Mutating a Nanobody Against a DUF4440 Domain Protein

The target was a DUF4440 domain-containing protein from Burkholderiaceae, and the sequence used may represent just one domain of it.

Target sequence: MTTEPALQQLAAELEARRWNLILQGDAQTLSTLLSDDLLFVHSSGLSDSKQSYLSSIEAGAAVYHSADREIASVVPLGDAAFFVTGTVRMAVTLRGTPRTLHSVFTVVWRREEDTWRLALHQTTALPA

The binder was a nanobody (VHH) of 112 residues, which began as: EVQLVESGGGLVQAGGSLRLSCVASGIILRLSRNAWYRQPPGNERDWVATIKGEKLFYADSVKGRFTVSRDNAKNTLYLQMNSLEPEDTATYYCWDVDKRIWGQGTLVTVSS

Folding the sequences together gives this model.
Amino acid sequence: MTTEPALQQLAAELEARRWNLILQGDAQTLSTLLSDDLLFVHSSGLSDSKQSYLSSIEAGAAVYHSADREIASVVPLGDAAFFVTGTVRMAVTLRGTPRTLHSVFTVVWRREEDTWRLALHQTTALPA
Amino acid sequence: EVQLVESGGGLVQAGGSLRLSCVASGIILRLSRNAWYRQPPGNERDWVATIKGEKLFYADSVKGRFTVSRDNAKNTLYLQMNSLEPEDTATYYCWDVDKRIWGQGTLVTVSS
């Protein structure tokens, strides 16, 4: 599916910034990219709100070490939202246990006033 | 060489208190996030508490009973554990979140 180049560039920039902040563990700055009604669904099926997701990163209960990702598609949802699909391979430490996760992801970005914010994140595990 | 060394574990009766220490060498604890984890017998390691600068974070199961603190002059992390319950029985580990270094652990056994 072909998408307007400006939207593809915007999606790539937002996703890169989001992941850079996750990898740095910068929960305070990351908060500015998240919608207040964010739903974050992990490939385990565990769901986080904005607050619980940010708290786990800030406290170090979840530590992200690397994330190799490929964007597959960027699809507009009217004028004020779009979704991004792709794959991600992550090295993480969850509750003190190192893990490698490989997943398909779908995220929704929504414009809130003059700012783009992440509204939904969901991953589905791929075979190891 | 970077090391984290826990101490202060032991046997304690339910309702009692215990203070764990974690002495760091080769890193400066104040400059990173410092955490306590515990591993109950036969179970996975669980997060207990984190100190980041002046911010304190606690697992729900220990809120109000445990206090994490740090003595910067001694480069030592503490876990004050009050109102201990048998479910608190575990090996307690010091973890430097940012350098990703574990201590070797100290065993806490809470008897009923």

The site on the target comprised a helical stretch (S55, I57, E58 and A59), the loop after it (G60 and A61), a second loop (R95 and G96) and nearby strand residues (V63, T97 and R99). All structures and binding effects described here were computed, not measured. Residues are numbered sequentially along each chain, not by an antibody scheme.

In the starting model, binder R33 in CDR1 and T50, K52, K55 and F57 in CDR2 gathered around the end of the target helix. Framework residues Y37, D46, W47 and W102 met the target's loops, while V97 and R100 in CDR3 lay against target G60 and H65, respectively. A script chose each mutation and applied it to the working design, meaning the best design found up to that point.

1. Consider A59D, in CDR2: it was predicted to help binding. The binder's alanine had made no lasting contact with the target, whereas the aspartate formed a salt bridge with target R95. That arginine already paired with binder D46, but its broad, positively charged guanidinium group can engage more than one carboxylate. The added charge pair probably accounted for the gain, and A59D entered the working design.

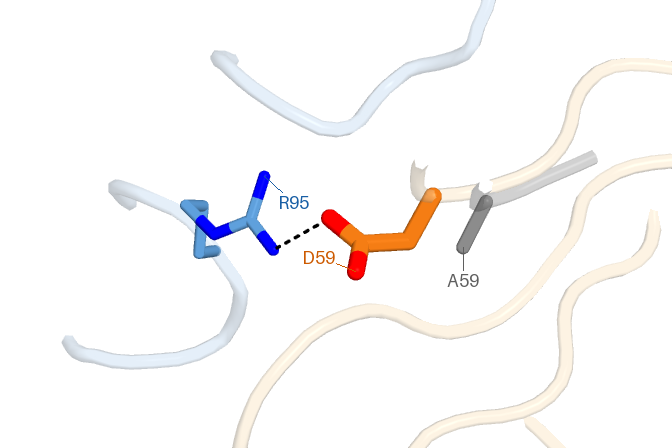
Binder mutation A59D beside target R95, with the old side chain in gray, the new one in orange and the target in blue. Each close-up shows one of several predicted models, with close polar atoms joined by dashes; the text follows the consensus of the predictions, so the two can differ.

2. F57W, in CDR2, was a probable impairment by the computed comparison. Tryptophan rested against target E58 and A59 just as phenylalanine had, but its neighbors suffered. Binder W47 lost its contact with target A59, and binder K52 lost both its packing and its salt bridge with target E58. The larger ring seemed to fit only at their expense, so F57 was retained.

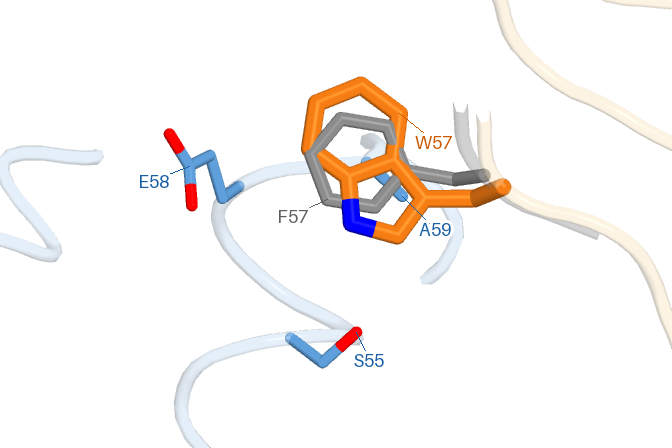
Binder mutation F57W with target S55, E58 and A59.

3. R100P, when placed in CDR3 of the working design, left predicted binding about where it was. The arginine had lain against target H65 and hydrogen-bonded to it, while proline made no persistent contact. Either the interaction with H65 was worth little or proline offered something that offset its loss. The variant was not adopted.

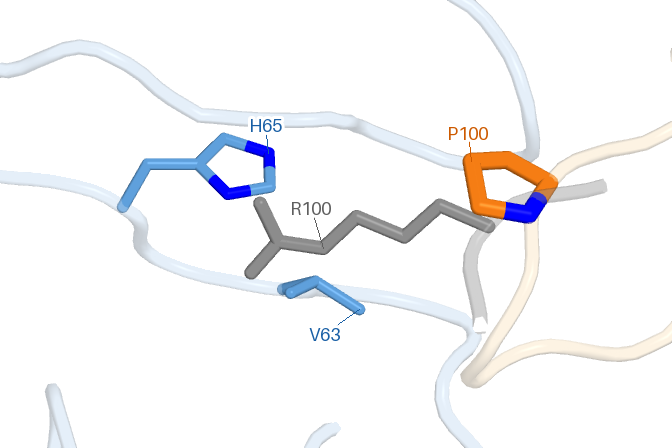
Binder mutation R100P with target V63 and H65.

4. It appeared that W95N, in CDR3, left predicted affinity much higher. Neither tryptophan nor asparagine held a steady contact with the target, so direct contacts at this position did not explain the result. Elsewhere, binder W47 gained a backbone hydrogen bond to target R95, and binder W102 came away from target G96. Removing the bulky ring may have let the framework settle more favorably against that loop. W95N joined A59D in the working design.

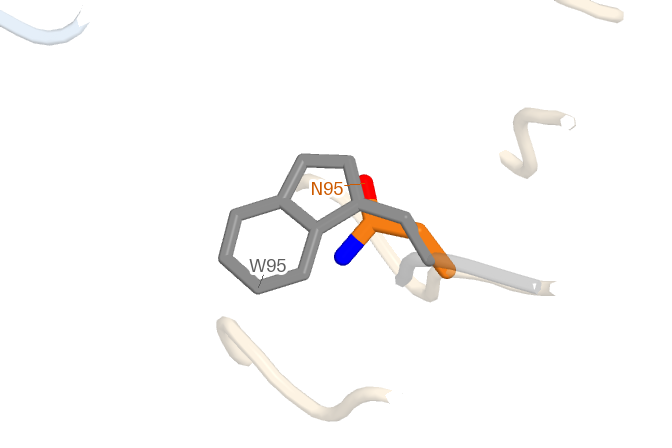
Binder mutation W95N, with no target residue close enough to be drawn.

5. Take K55Y, in CDR2: it was predicted to hurt binding severely. The lysine had formed a salt bridge with target E58, on the helix, and tyrosine found no lasting partner. A flexible chain ending in a positive charge is well suited to reaching an exposed glutamate, and a stiff, neutral ring apparently could not stand in for it. K55 stayed.

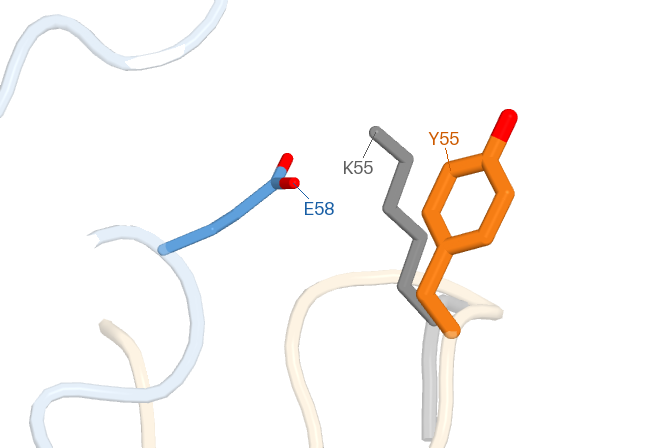
Binder mutation K55Y with target E58.

6. R100K was, by prediction, a probable wash. In the working design the arginine now only grazed target H65, and lysine made no steady contact at all. Binder F57 picked up some packing against target S55, with no evident net benefit. The result suggested that the reach toward H65 contributed little, and the working design was left unchanged.

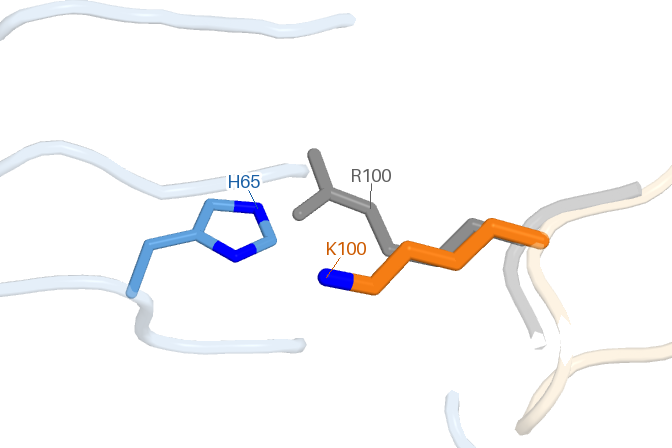
Binder mutation R100K with target H65.

7. K55M, when introduced into the working design, shifted modelled binding unfavorably. Methionine, which resembles lysine in length and flexibility, lay against target E58 but could not preserve the salt bridge. That remaining contact may explain why the penalty was smaller than with tyrosine. Together the two variants pointed to the positive charge as the valuable feature of K55, which was kept.

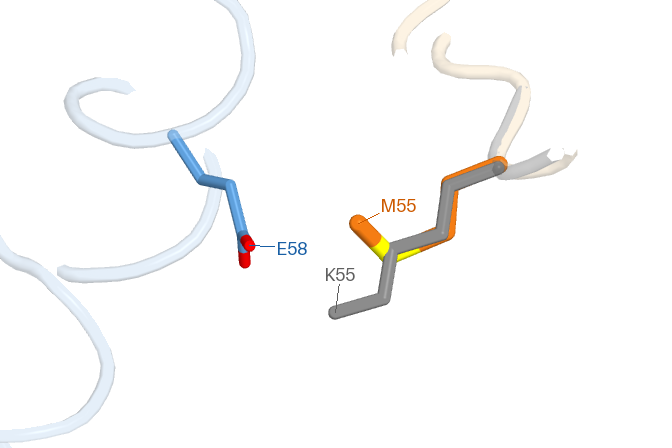
Binder mutation K55M with target E58.

8. D59Y appeared to leave computed affinity far lower. Tyrosine leaned against target R95 where aspartate had made a salt bridge, and binder W47 lost its backbone hydrogen bond to the same arginine. New packing between binder R100 and target H65 did not make up the difference. Aromatic rings often pair well with arginine, but here a small acidic partner seemed much more suitable. D59 remained.

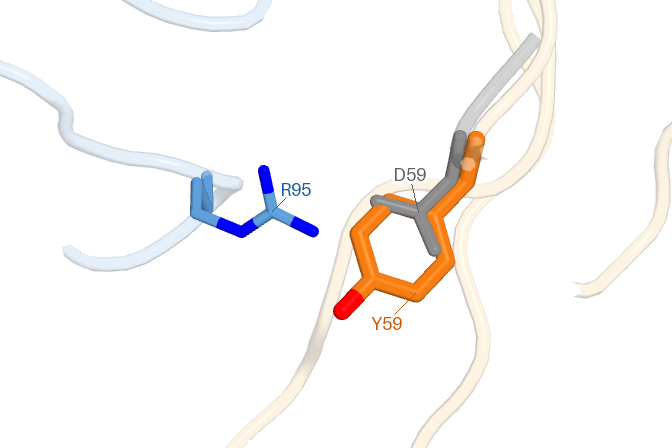
Binder mutation D59Y with target R95.

9. Consider T50Y, in CDR2: it was predicted to harm binding greatly. Threonine had nestled against target A59 and hydrogen-bonded to its backbone. With tyrosine, the nanobody could not be placed reliably on the target, so no new contacts could be assigned. Tyrosine also has a hydroxyl but carries it much farther from the main chain, and the ring probably had no room so close to the helix. The variant was discarded.

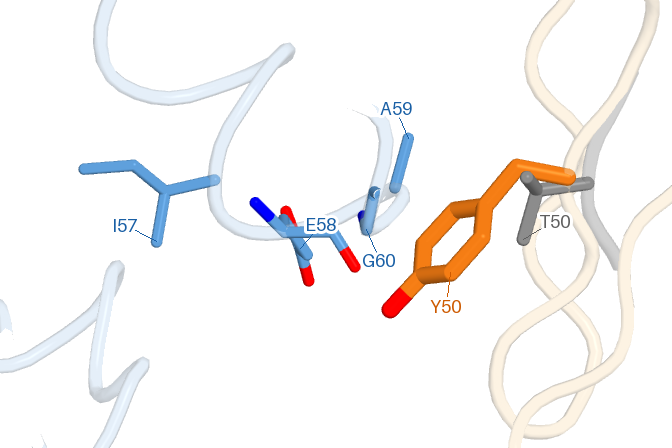
Binder mutation T50Y, laid onto the earlier design's pose, with target I57, E58, A59 and G60.

10. R33L, in CDR1, was computed to be a probable impairment, and a large one. The arginine had donated hydrogen bonds to the backbone of target I57 and E58, whereas the leucine variant gave no trustworthy binding geometry. Carbonyl groups at the C-terminal end of a helix lack their usual partners and welcome a positively charged donor. Leucine offers neither charge nor a side-chain donor, which likely explained the loss. R33 was retained.

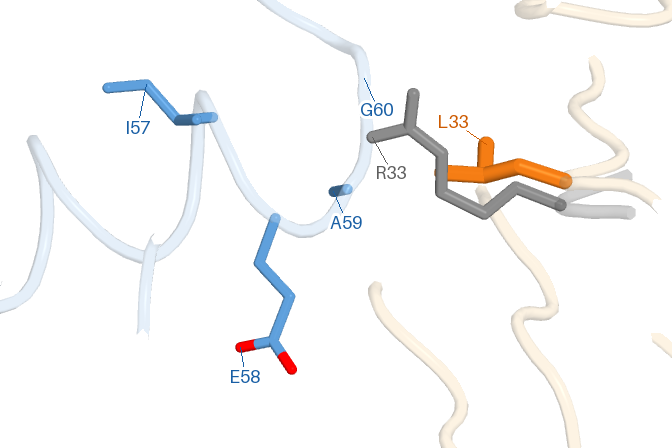
Binder mutation R33L with target I57, E58, A59 and G60.

11. T50L, when placed in the working design, shifted predicted binding sharply for the worse. As with tyrosine, the arrangement of the complex became uncertain. Leucine is smaller than tyrosine but still larger than threonine, and its side chain cannot hydrogen-bond to the backbone of target A59. Both results fitted a need for a compact residue with a well-placed hydroxyl, although neither separated size from hydrogen bonding. T50 stayed.

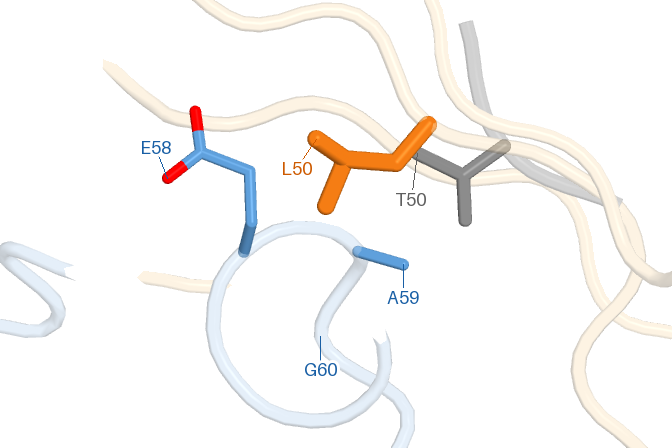
Binder mutation T50L with target E58, A59 and G60.

12. It seemed that D59P left expected affinity much lower. Proline gave up the salt bridge with target R95 and made no stable contact in its place. Binder W47 also lost its packing and backbone hydrogen bond with that arginine, while binder W102 returned to target G96. Proline may have distorted the local backbone, but the simplest explanation shared with D59Y was the missing carboxylate, which perhaps held R95 in position for W47. The aspartate was kept.

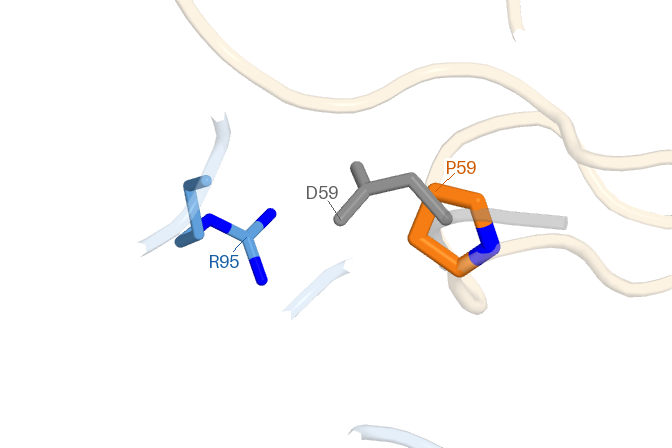
Binder mutation D59P with target R95.

13. Take R33N: it was predicted to hurt binding badly. In place of a complex with arginine bonded to the backbone of target I57 and E58, the calculation gave no dependable placement. Asparagine can donate hydrogen bonds, but it is short and neutral. Read alongside R33L, this suggested that polarity alone was insufficient and that the position needed arginine's reach, its charge or both. The variant was set aside.

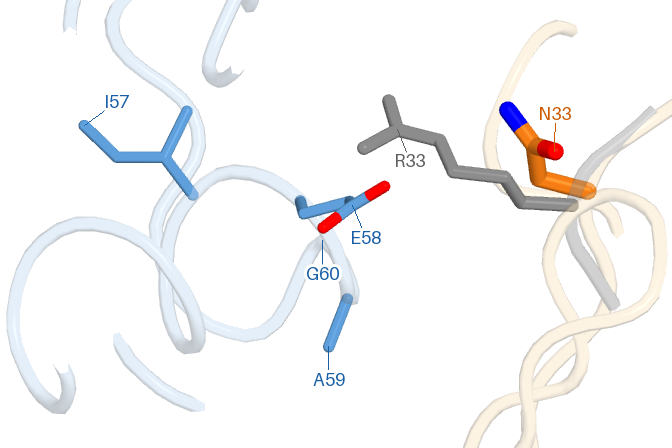
Binder mutation R33N, laid onto the earlier design's pose, with target I57, E58, A59 and G60.

14. R100P, now in a working design containing W95N, was a probable improvement in predicted binding. The arginine had only brushed target H65, and proline again had no steady contact. Binder V97 gained packing against target G60, while binder Y37 lost its hydrogen bond to the backbone of that glycine, an exchange that did not clearly explain the gain. The same mutation had been neutral in variant 3, when it cost a hydrogen bond to H65. With less to lose, any stiffening of CDR3 by proline may have become a net benefit. R100P was carried forward.

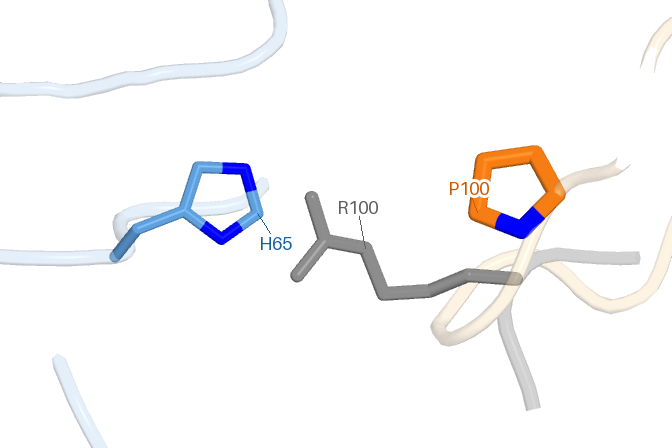
Binder mutation R100P with target H65.

15. F57Q, when introduced into the working design, shifted modelled binding very unfavorably. Phenylalanine had covered target E58 and A59, and with glutamine no reliable orientation on the target emerged. A flat, nonpolar ring suits the methyl group of an alanine and the hydrocarbon stem of a glutamate. A flexible, polar amide presumably made a poor surface for them, and F57 was kept.

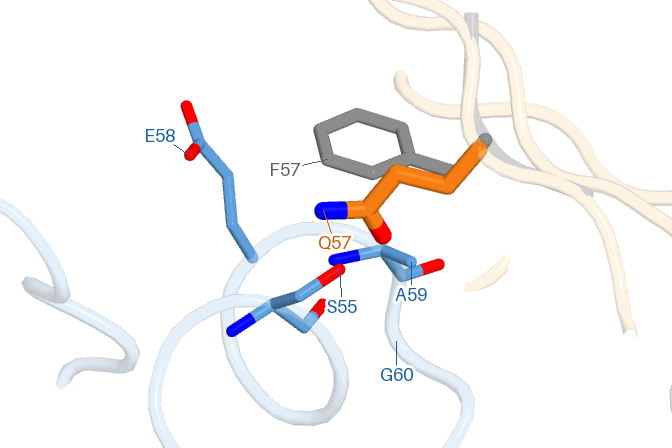
Binder mutation F57Q, laid onto the earlier design's pose, with target S55, E58, A59 and G60.

16. It appeared that F57M left predicted affinity far lower. Methionine preserved the contacts with target E58 and A59, but the nanobody moved on the target, and binder K52 lost its packing and salt bridge with E58. Since F57W had also dislodged K52, hydrophobicity alone seemed inadequate here. The particular size and shape of phenylalanine probably kept CDR2 aligned with the helix, and the mutation was not adopted.

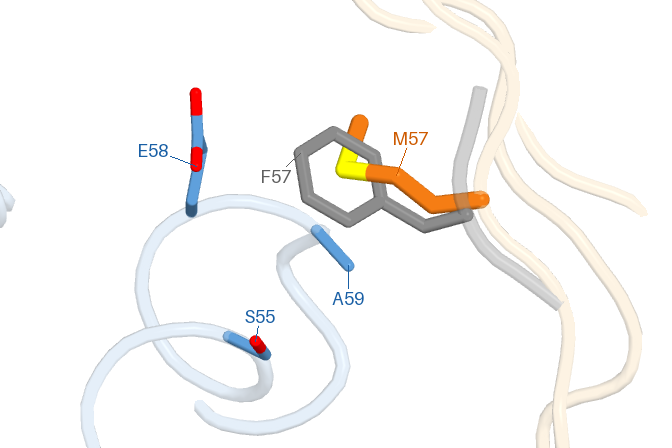
Binder mutation F57M with target S55, E58 and A59.

The best design overall carried A59D, W95N and R100P. It was predicted to bind far better than the starting nanobody, and its interface was modelled with confidence.

Final sequence: EVQLVESGGGLVQAGGSLRLSCVASGIILRLSRNAWYRQPPGNERDWVATIKGEKLFYDDSVKGRFTVSRDNAKNTLYLQMNSLEPEDTATYYCNDVDKPIWGQGTLVTVSS

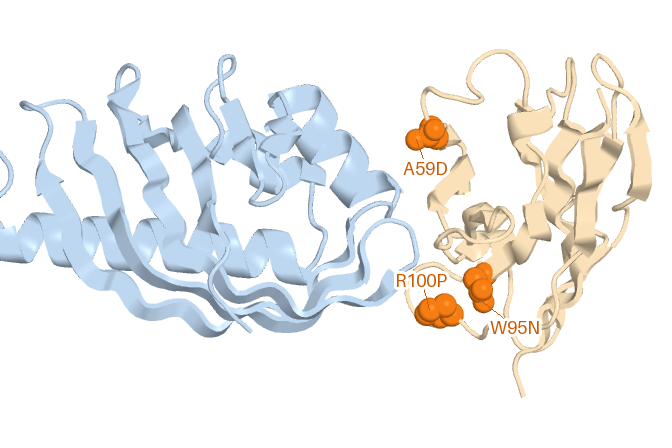
The whole final complex, with the target in pale blue, the binder in pale orange and the side chains that differ from the start as orange spheres.

At the end of the target helix, the predictions favored backbone hydrogen bonds, complementary charge and a close fit. They called for a long, positive donor at binder position 33 to reach the backbone of target I57 and E58, and a small hydroxyl-bearing residue at position 50 to meet target A59. They also favored phenylalanine at binder position 57, over target E58 and A59, and lysines paired with E58. Of those lysines, K55 was tested directly, whereas the role of K52 was inferred from its contacts.

Around target R95, the predictions favored an acidic residue at binder position 59, alongside framework D46, W47 and Y37. The final model also showed binder E44 in a salt bridge with target R99 and binder R45 hydrogen-bonded to the backbone of target G96, although none of these framework residues was varied. In CDR3, where V97 lay against target G60, asparagine was preferred to tryptophan at binder position 95 and, once it was present, proline to arginine at position 100. Both apparently acted indirectly.

The changes to avoid, according to the predictions, were removing the charge at binder positions 33, 55 or 59, putting a larger residue in place of T50, and exchanging F57 for a bulkier, more flexible or more polar side chain.